# Refining a Nanobody against Formylmethionine Deformylase

Target, formylmethionine deformylase from Coriobacteriia: MIREIITDEEILSKPCDAATAADAAIADDLVETLLASDEAVCLAANQIGETKRIVAYLNEAGRPQVMYNPRVTQKLKPYTAVEACLSRDEPTAVTRYDWVRVSYEVLVDGELVERKKKIEGNAAQAVQHMIDHCEGILV

Starting nanobody, the first current lead, numbered sequentially along the chain: QVQLQESGGGLVQPGGSLRLSCAASGSIFNIRFAGWYRQAPGKQREPVAISINEDNTKYAEPVKGRFTISRDNAQNKVYLQMNSLKPEDTAVYYCWLILRLQSFASWGQGTQVTVSS

Structure prediction before any mutation:
């Protein structure tokens, strides 16, 4: 189901709850909403009104990637980025890391399975942006 | 991705003026946000000016009243008019912009501004 992007800062500023395999329908809505948007390359579940730690982004091939409960475990090469999202009408200056290691989960046969990945560049920026949303940080 | 090129930098005496220009190349897009940062030797990159839209601009305190950001969306250009320049304005100036279809800023390579007697 394609969902409306919310702008309610009270919802967006709440730290999100851990996601479980029972939240798969939220992930499906997130992917559909992301793919329907010409503007977004990444989207967090709280931007569609769901306070769960689920994020989606488009990889270099334009294919959606879903992460449950993502967290950065290592970070290197800080830089200043300026970012905007669909939920806000002003940009935000943030410190980002050009290289990150991310621990997260993927849904496999009805269960969440842990994954670890080294991510660089634009994808690293997108994942960090979405993890801020999961923490209730307005970006 | 959009390619940005700054121009208009150079050497100027204190009290002088410069106009920086930032040209965006590629397909015509609507600029959503634009701005300028600067970086002096040995310092972190710091904000100078931001254009939220054509009617809404904000400035860092050290440059208020002296610098003006503007944009020409039809020509994909962003400008920084710098008046009453001081030695502490000496830095590399970087433009950035976010297009309506993008979440993350594109940055230029920078142009040097030197204010010296």
């Amino acid at each position: 189901m394609i969902r409306e992007i919310i702008t309610d800062e009270e919802i967006l500023s709440k730290p999100c709850d851990a996601a479980t395999a029972a939240d798969a329908a939220i992930a499906d809505d997130l992917v559909e909403t992301l793919l329907a948007s010409d503007e977004a390359v990444c989207l967090a579940a709280n931007q569609i009104g769901e306070t769960k730690r689920i994020v989606a982004y488009l990889n270099e091939a334009g294919r959606p990637q879903v992460m449950y409960n993502p967290r950065v475990t290592q970070k290197l090469k800080p830089y200043t980025a300026v970012e905007a999202c669909l939920s806000r009408d002003e940009p935000t200056a943030v410190t980002r890391y050009d290289w990150v290691r991310v621990s997260y989960e993927v849904l496999v046969d009805g269960e969440l399975v842990e994954r670890k990945k080294k991510i660089e560049g634009n994808a690293a920026q997108a994942v960090q942006h979405m993890i801020d949303h999961c923490e209730g940080i307005l970006v | 991705q959009v390619q940005l090129q700054e121009s208009g930098g150079g050497l100027v005496q204190p009290g002088g003026s410069l106009r920086l220009s930032c040209a965006a190349s590629g397909s015509i897009f609507n600029i959503r946000f634009a701005g300028w940062y600067r970086q002096a030797p040995g310092k972190q990159r710091e904000p100078v000016a931001i254009s939220i839209n054509e009617d809404n601009t904000k400035y860092a305190e050290p440059v208020k009243g002296r610098f003006t950001i503007s944009r020409d969306n039809a020509q994909n250009k962003v400008y920084l008019q710098m008046n009453s320049l001081k030695p502490e304005d000496t830095a590399v100036y970087y433009c950035w912009l976010i297009l309506r279809l993008q979440s993350f800023a594109s940055w230029g390579q920078g142009t040097q501004v030197t204010v010296s007697s």

Every structure and every effect on binding described here is computed, not measured: likely, but untested.

## The CDR2 contact with E90 and P91

Round 1 made the replacement I52->P in the nanobody's CDR2. Our model estimated that I52->P diminished binding. In the starting design, I52 packed against two neighboring target loop residues, E90 and P91. The proline still touched P91 but no longer reached E90. Proline's side chain is compact and tied back to its own backbone, so it probably covers less of this surface than isoleucine does. The starting design remained the current lead.

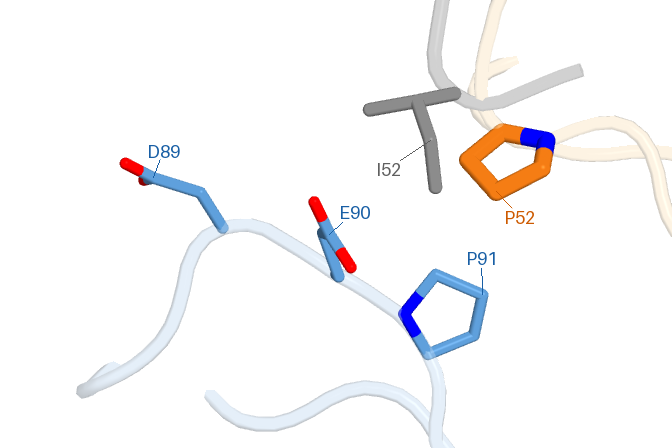
I52->P beside the target's D89, E90 and P91, with the old side chain in gray, the new one in orange and the target's residues in blue. Throughout, dashed lines are the polar contacts of just the one model drawn; a bond that most other predictions lack is treated as absent in the text.

## The CDR3 tip and the CDR1 loop

Round 2 made two replacements in CDR3, L101->Y and F104->M. After this pair, the binder is predicted to bind about as before. L101 had packed on the target's D38 and E39, and Y101 kept only E39. F104 had rested on E83 and on the helix residues Q125, A126 and H129; M104 kept all but H129. Elsewhere, the binder's I98 lost its contact with A84, while R32 gained a hydrogen bond to the backbone of A84 and packing on L86. These small losses and gains may have offset each other, but the pair can't show what either replacement does alone. The current lead did not change.

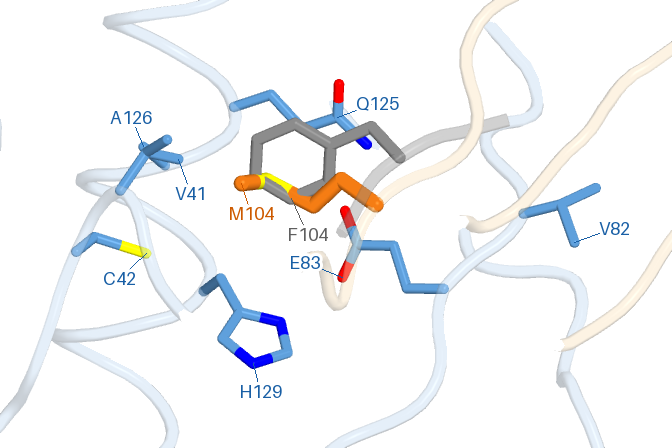
F104->M with the target's V41, C42, V82, E83, Q125, A126 and H129.

Round 3 turned to CDR1 with R32->K and F33->W. Here's the takeaway for the pair: binding is predicted to deteriorate badly. In the current lead, R32 made a hydrogen bond to the backbone of the target's R88, and F33 packed on A84, D89, E90 and P91. For the double variant, the model found no placement it could trust, so there are no new contacts to compare. Tryptophan is larger than phenylalanine and may not fit the same space, but this round alone can't separate its effect from that of K32. The pair was dropped.

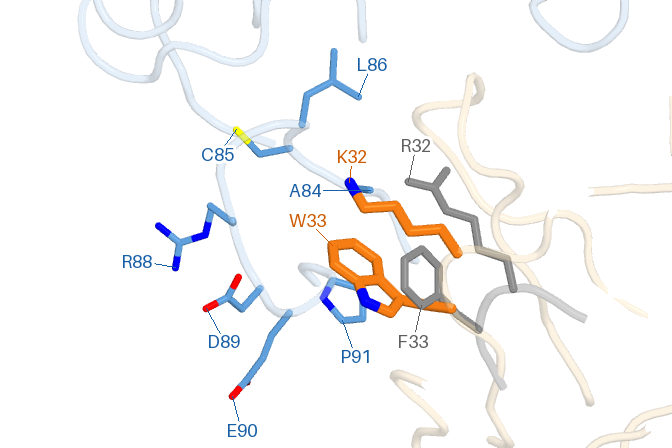
F33->W and R32->K with the target's A84, C85, L86, R88, D89, E90 and P91.

Round 4 tested position 33 by itself, with F33->R. The F33->R variant's predicted affinity sinks far below that of the current lead. Again, no reliable placement emerged. The replacement swaps a nonpolar aromatic ring for a long, charged chain. The acidic D89 and E90 are close by, yet any attraction to them was evidently not enough in the model; the likely cost is the loss of the ring's nonpolar packing. The current lead stayed in place.

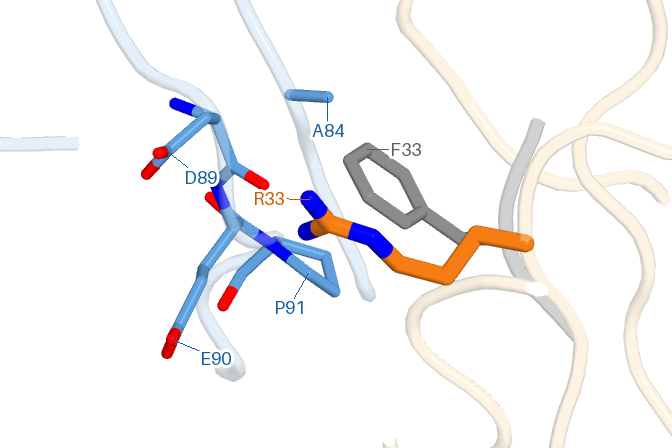
F33->R, laid onto the earlier design's pose, near the target's A84, D89, E90 and P91.

Round 5 returned to CDR3 with R100->H and F104->Y. Binding to the target is what was assessed, and this variant is predicted to bind far less strongly than the current lead. R100 had only grazed the target's E39, whereas F104 had made broad contact with E83, Q125, A126 and H129. Neither new side chain could be placed with confidence. Tyrosine adds a polar hydroxyl to a ring that sat in a largely packed site, which may have hurt, but the two replacements came together and the blame can't be divided. The current lead was kept.

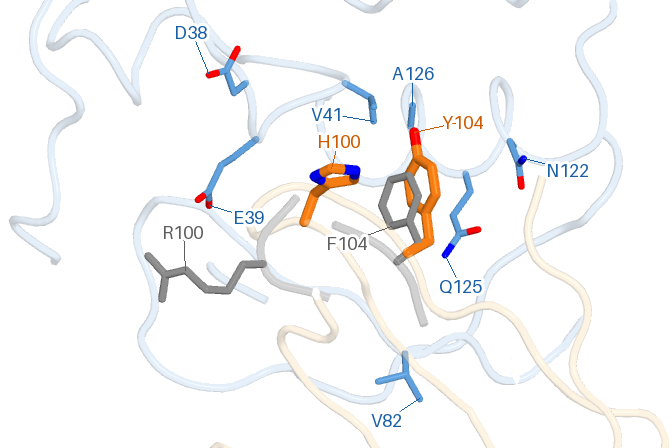
F104->Y and R100->H with the target's D38, E39, V41, V82, N122, Q125 and A126.

## CDR2, CDR1 and the acidic D38–E39 loop

Round 6 paired I52->L in CDR2 with L101->R in CDR3. Our model estimated that this pair boosted binding. L52 held the same contacts as I52, on the target's E90 and P91. R101 still packed on D38 and E39, and added a salt bridge with D38. Opposite charges meeting there offer a plausible reason for the gain, though L52 arrived at the same time and may have contributed. The variant carrying L52 and R101 became the current lead.

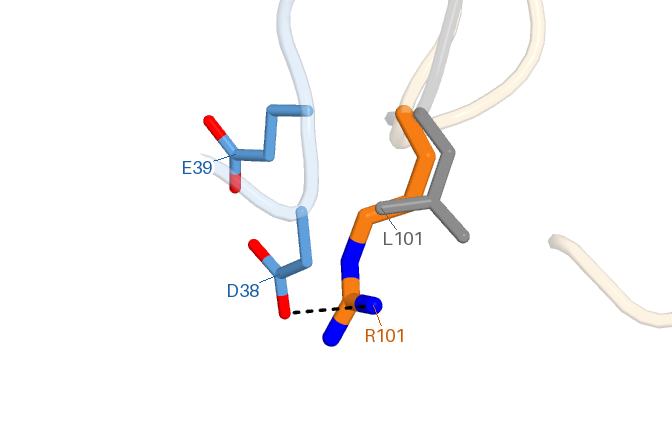
L101->R beside the target's D38 and E39.

Round 7 tried R32->K alone in the new lead. After R32->K, the binder is predicted to bind more tightly. This is a useful surprise, because R32's hydrogen bond to the backbone of the target's R88 disappeared and K32 made no lasting contact of its own. F33, Y37 and L52 also each lost a contact, with E90, T80 and P91 respectively. In return, R100 now packed on E39 and V41, and R101 formed a backbone-to-backbone hydrogen bond with E39. The stronger CDR3 contacts may outweigh the losses, but the contacts give only a partial explanation. The result also suggests that W33, rather than K32, did the damage in round 3, although the background had changed since then. K32 was carried forward.

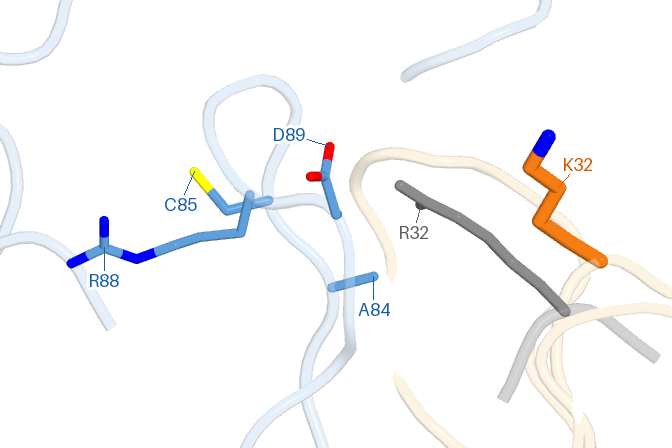
R32->K with the target's A84, C85, R88 and D89.

## The center of CDR3 and the CDR1 aromatic

Round 8 replaced a polar residue in the middle of CDR3, Q102->M. Here's the takeaway for Q102->M: binding is expected to deteriorate. Q102 had been exceptionally well connected. Its backbone paired with the target's E39 and V41, its side chain hydrogen-bonded to Q47 and to the backbones of C42 and L86, and it packed on A40, C85 and L86. M102 held none of this steadily, and R100 lost its packing on E39 and V41. Methionine can't replace glutamine's side-chain hydrogen bonds, which probably accounts for at least part of the loss. The current lead stayed as it was.

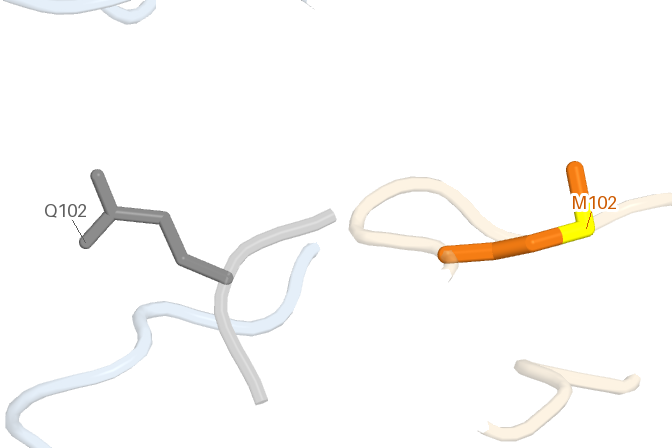
Q102->M, with the old binder laid onto the new pose and no target residue close enough to be drawn.

Round 9 made F33->I in CDR1. The F33->I variant's predicted affinity sinks far below that of the current lead. F33 packed on the target's A84 and P91, while I33 kept only P91. K32 gained a salt bridge with E39 and L52 regained P91, but neither compensated. Isoleucine is nonpolar too, so greasiness alone seems insufficient here; the size and flatness of the phenylalanine ring probably matter. F33 was retained.

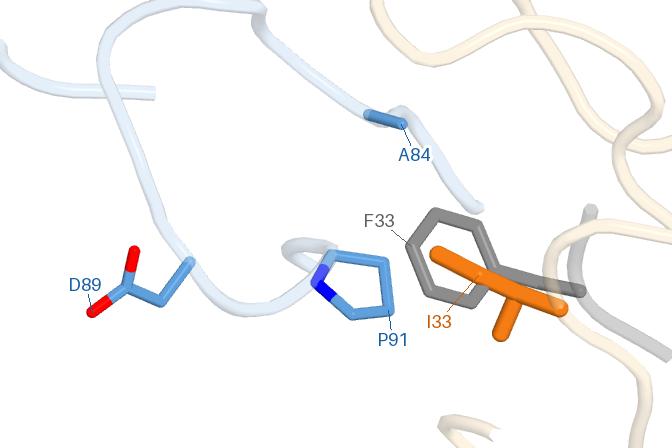
F33->I with the target's A84, D89 and P91.

Round 10 made S103->W in CDR3. Binding to the target was again the test, and this variant is predicted to bind less strongly than the current lead. W103 kept S103's packing on V41 and its backbone pairing with A84, and it added contacts with E83, Q125, A126 and H129. More contact did not mean better predicted binding: the whole pose shifted, Y37 lost V82, and R100 lost E39 and V41. The added residues are ones F104 already covers, so the bulky tryptophan may crowd a site that is already filled. The lead kept its serine.

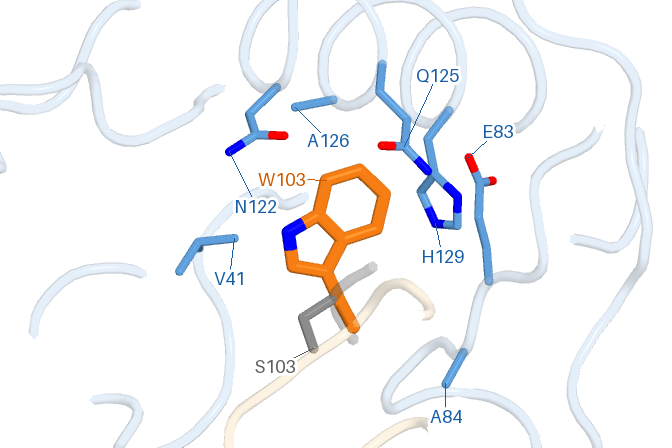
S103->W with the target's V41, E83, A84, N122, Q125, A126 and H129.

Round 11 combined L52->H in CDR2 with F104->I in CDR3. Our model estimated that this pair greatly diminished binding. L52 had packed on the target's E90, and F104 on V41, C42, E83, Q125, A126 and H129. No trustworthy placement was found for either new side chain. Histidine is more polar than leucine, and isoleucine is smaller than phenylalanine; either change could be responsible. The pair was not carried forward.

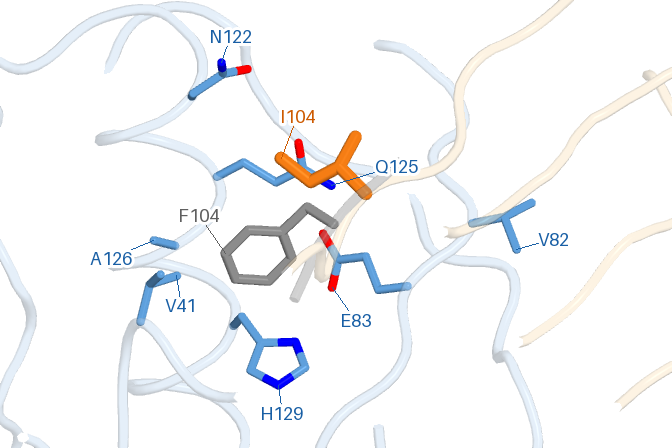
F104->I with the target's V41, V82, E83, N122, Q125, A126 and H129.

Round 12 isolated position 104 with F104->N. After F104->N, the binder is predicted to bind much more loosely. N104 formed hydrogen bonds to the target's N122 and Q125, but packed only on Q125, giving up V41, C42, E83, A126 and H129. The pose shifted as well, and a new salt bridge between R100 and E39 did not rescue it. A small polar side chain probably can't replace the broad nonpolar packing of phenylalanine. F104 stayed in the lead.

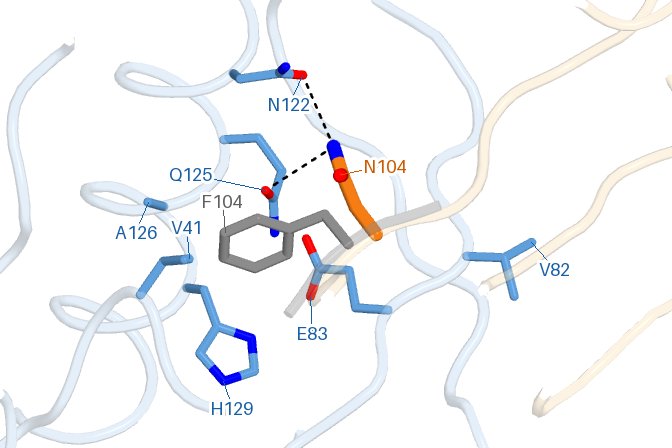
F104->N with the target's V41, V82, E83, N122, Q125, A126 and H129.

Round 13 made A105->L, next along CDR3. Here's the takeaway for A105->L: binding is predicted to deteriorate sharply. A105 packed on the target's V82 and paired with it backbone to backbone. With leucine there, the model had no confidence in any placement. Both residues are nonpolar, so the extra bulk is the likelier problem. The lead kept its alanine.

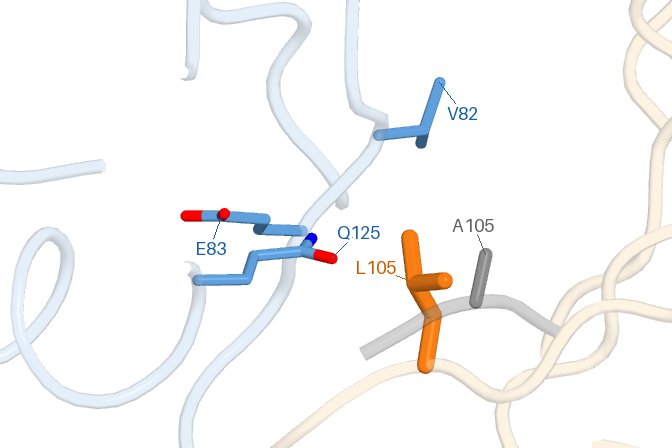
A105->L with the target's V82, E83 and Q125.

## Positions 103 and 33

Round 14 revisited position 103 with S103->D. The S103->D variant's predicted affinity rises above that of the current lead. D103 made the same contacts as S103, packing on the target's V41 and pairing through its backbone with A84. The contacts therefore don't explain the gain. They do show that aspartate, unlike the much larger tryptophan, was accommodated without disturbing the neighboring contacts. D103 joined the current lead.

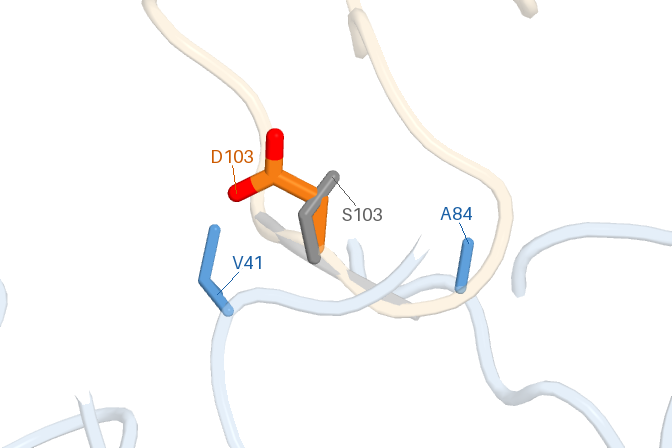
S103->D with the target's V41 and A84.

Round 15 repeated F33->I, now in the lead containing D103. Binding to the target was assessed once more, and the variant is predicted to bind far less strongly than the current lead. As before, I33 kept P91 and lost A84, while K32 gained a salt bridge with E39 and L52 gained P91. This time W96 and I98 also lost their packing on P91. The likely lesson is the same: isoleucine does not fill the role of the aromatic ring, even in an improved background. The lead was unchanged.

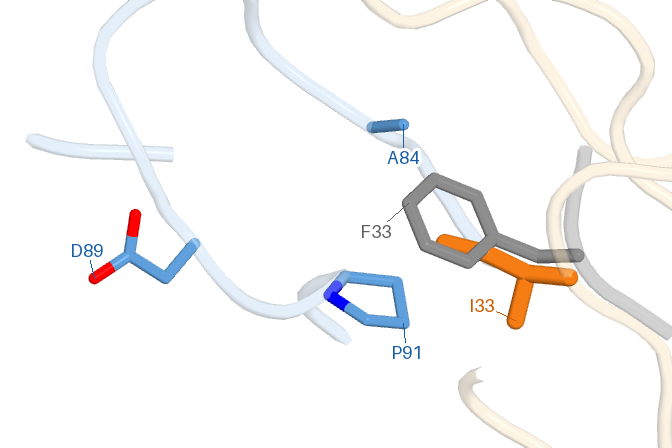
F33->I, in the design carrying D103, with the target's A84, D89 and P91.

## The final design

The best design overall is the one from round 14, with K32, L52, R101 and D103. It is predicted to bind far better than the starting nanobody.

Final nanobody: QVQLQESGGGLVQPGGSLRLSCAASGSIFNIKFAGWYRQAPGKQREPVAISLNEDNTKYAEPVKGRFTISRDNAQNKVYLQMNSLKPEDTAVYYCWLILRRQDFASWGQGTQVTVSS

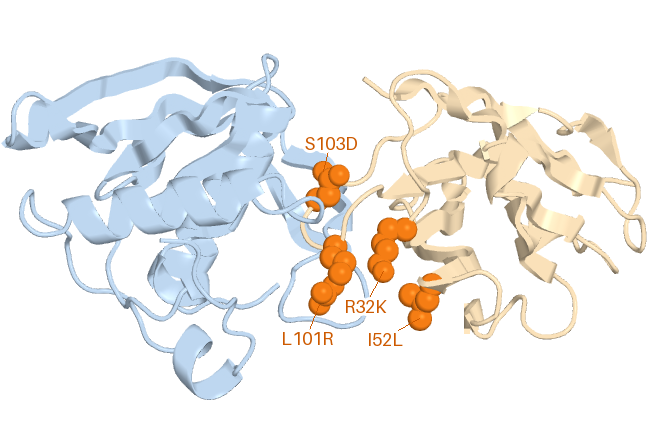
The whole final complex, with the target in pale blue, the binder in pale orange and the side chains that differ from the start shown as orange spheres.

## What this target wants from a binder

The predictions favor a nonpolar core with polar and charged contacts beside it. Position 33 should stay phenylalanine, facing the target's A84 and P91: arginine and isoleucine were each predicted to do badly there, as was tryptophan alongside K32. Position 104 also favors a large nonpolar side chain over E83, Q125, A126 and H129. Asparagine clearly fared badly in the model; methionine was tolerated alongside Y101, while tyrosine and isoleucine appeared only in poor pairs.

Along the target's D38–E39 loop, arginine at 101 looks favorable, although its benefit was never separated from that of L52. Glutamine at 102 should be kept for its hydrogen bonds. Position 105 favors a small residue against V82. Position 103 favors aspartate over serine for reasons the contacts leave open, and bulky tryptophan is best avoided.

In CDR2, position 52 suits a nonpolar side chain that reaches E90. Proline was predicted to weaken binding, and histidine was tested only in a pair that did poorly. Lysine at 32 is favored in the improved background, even without a lasting contact of its own. Above all, a new contact is no guarantee of a gain: several variants added hydrogen bonds, salt bridges or packing and were still predicted to bind worse, often when established packing was lost.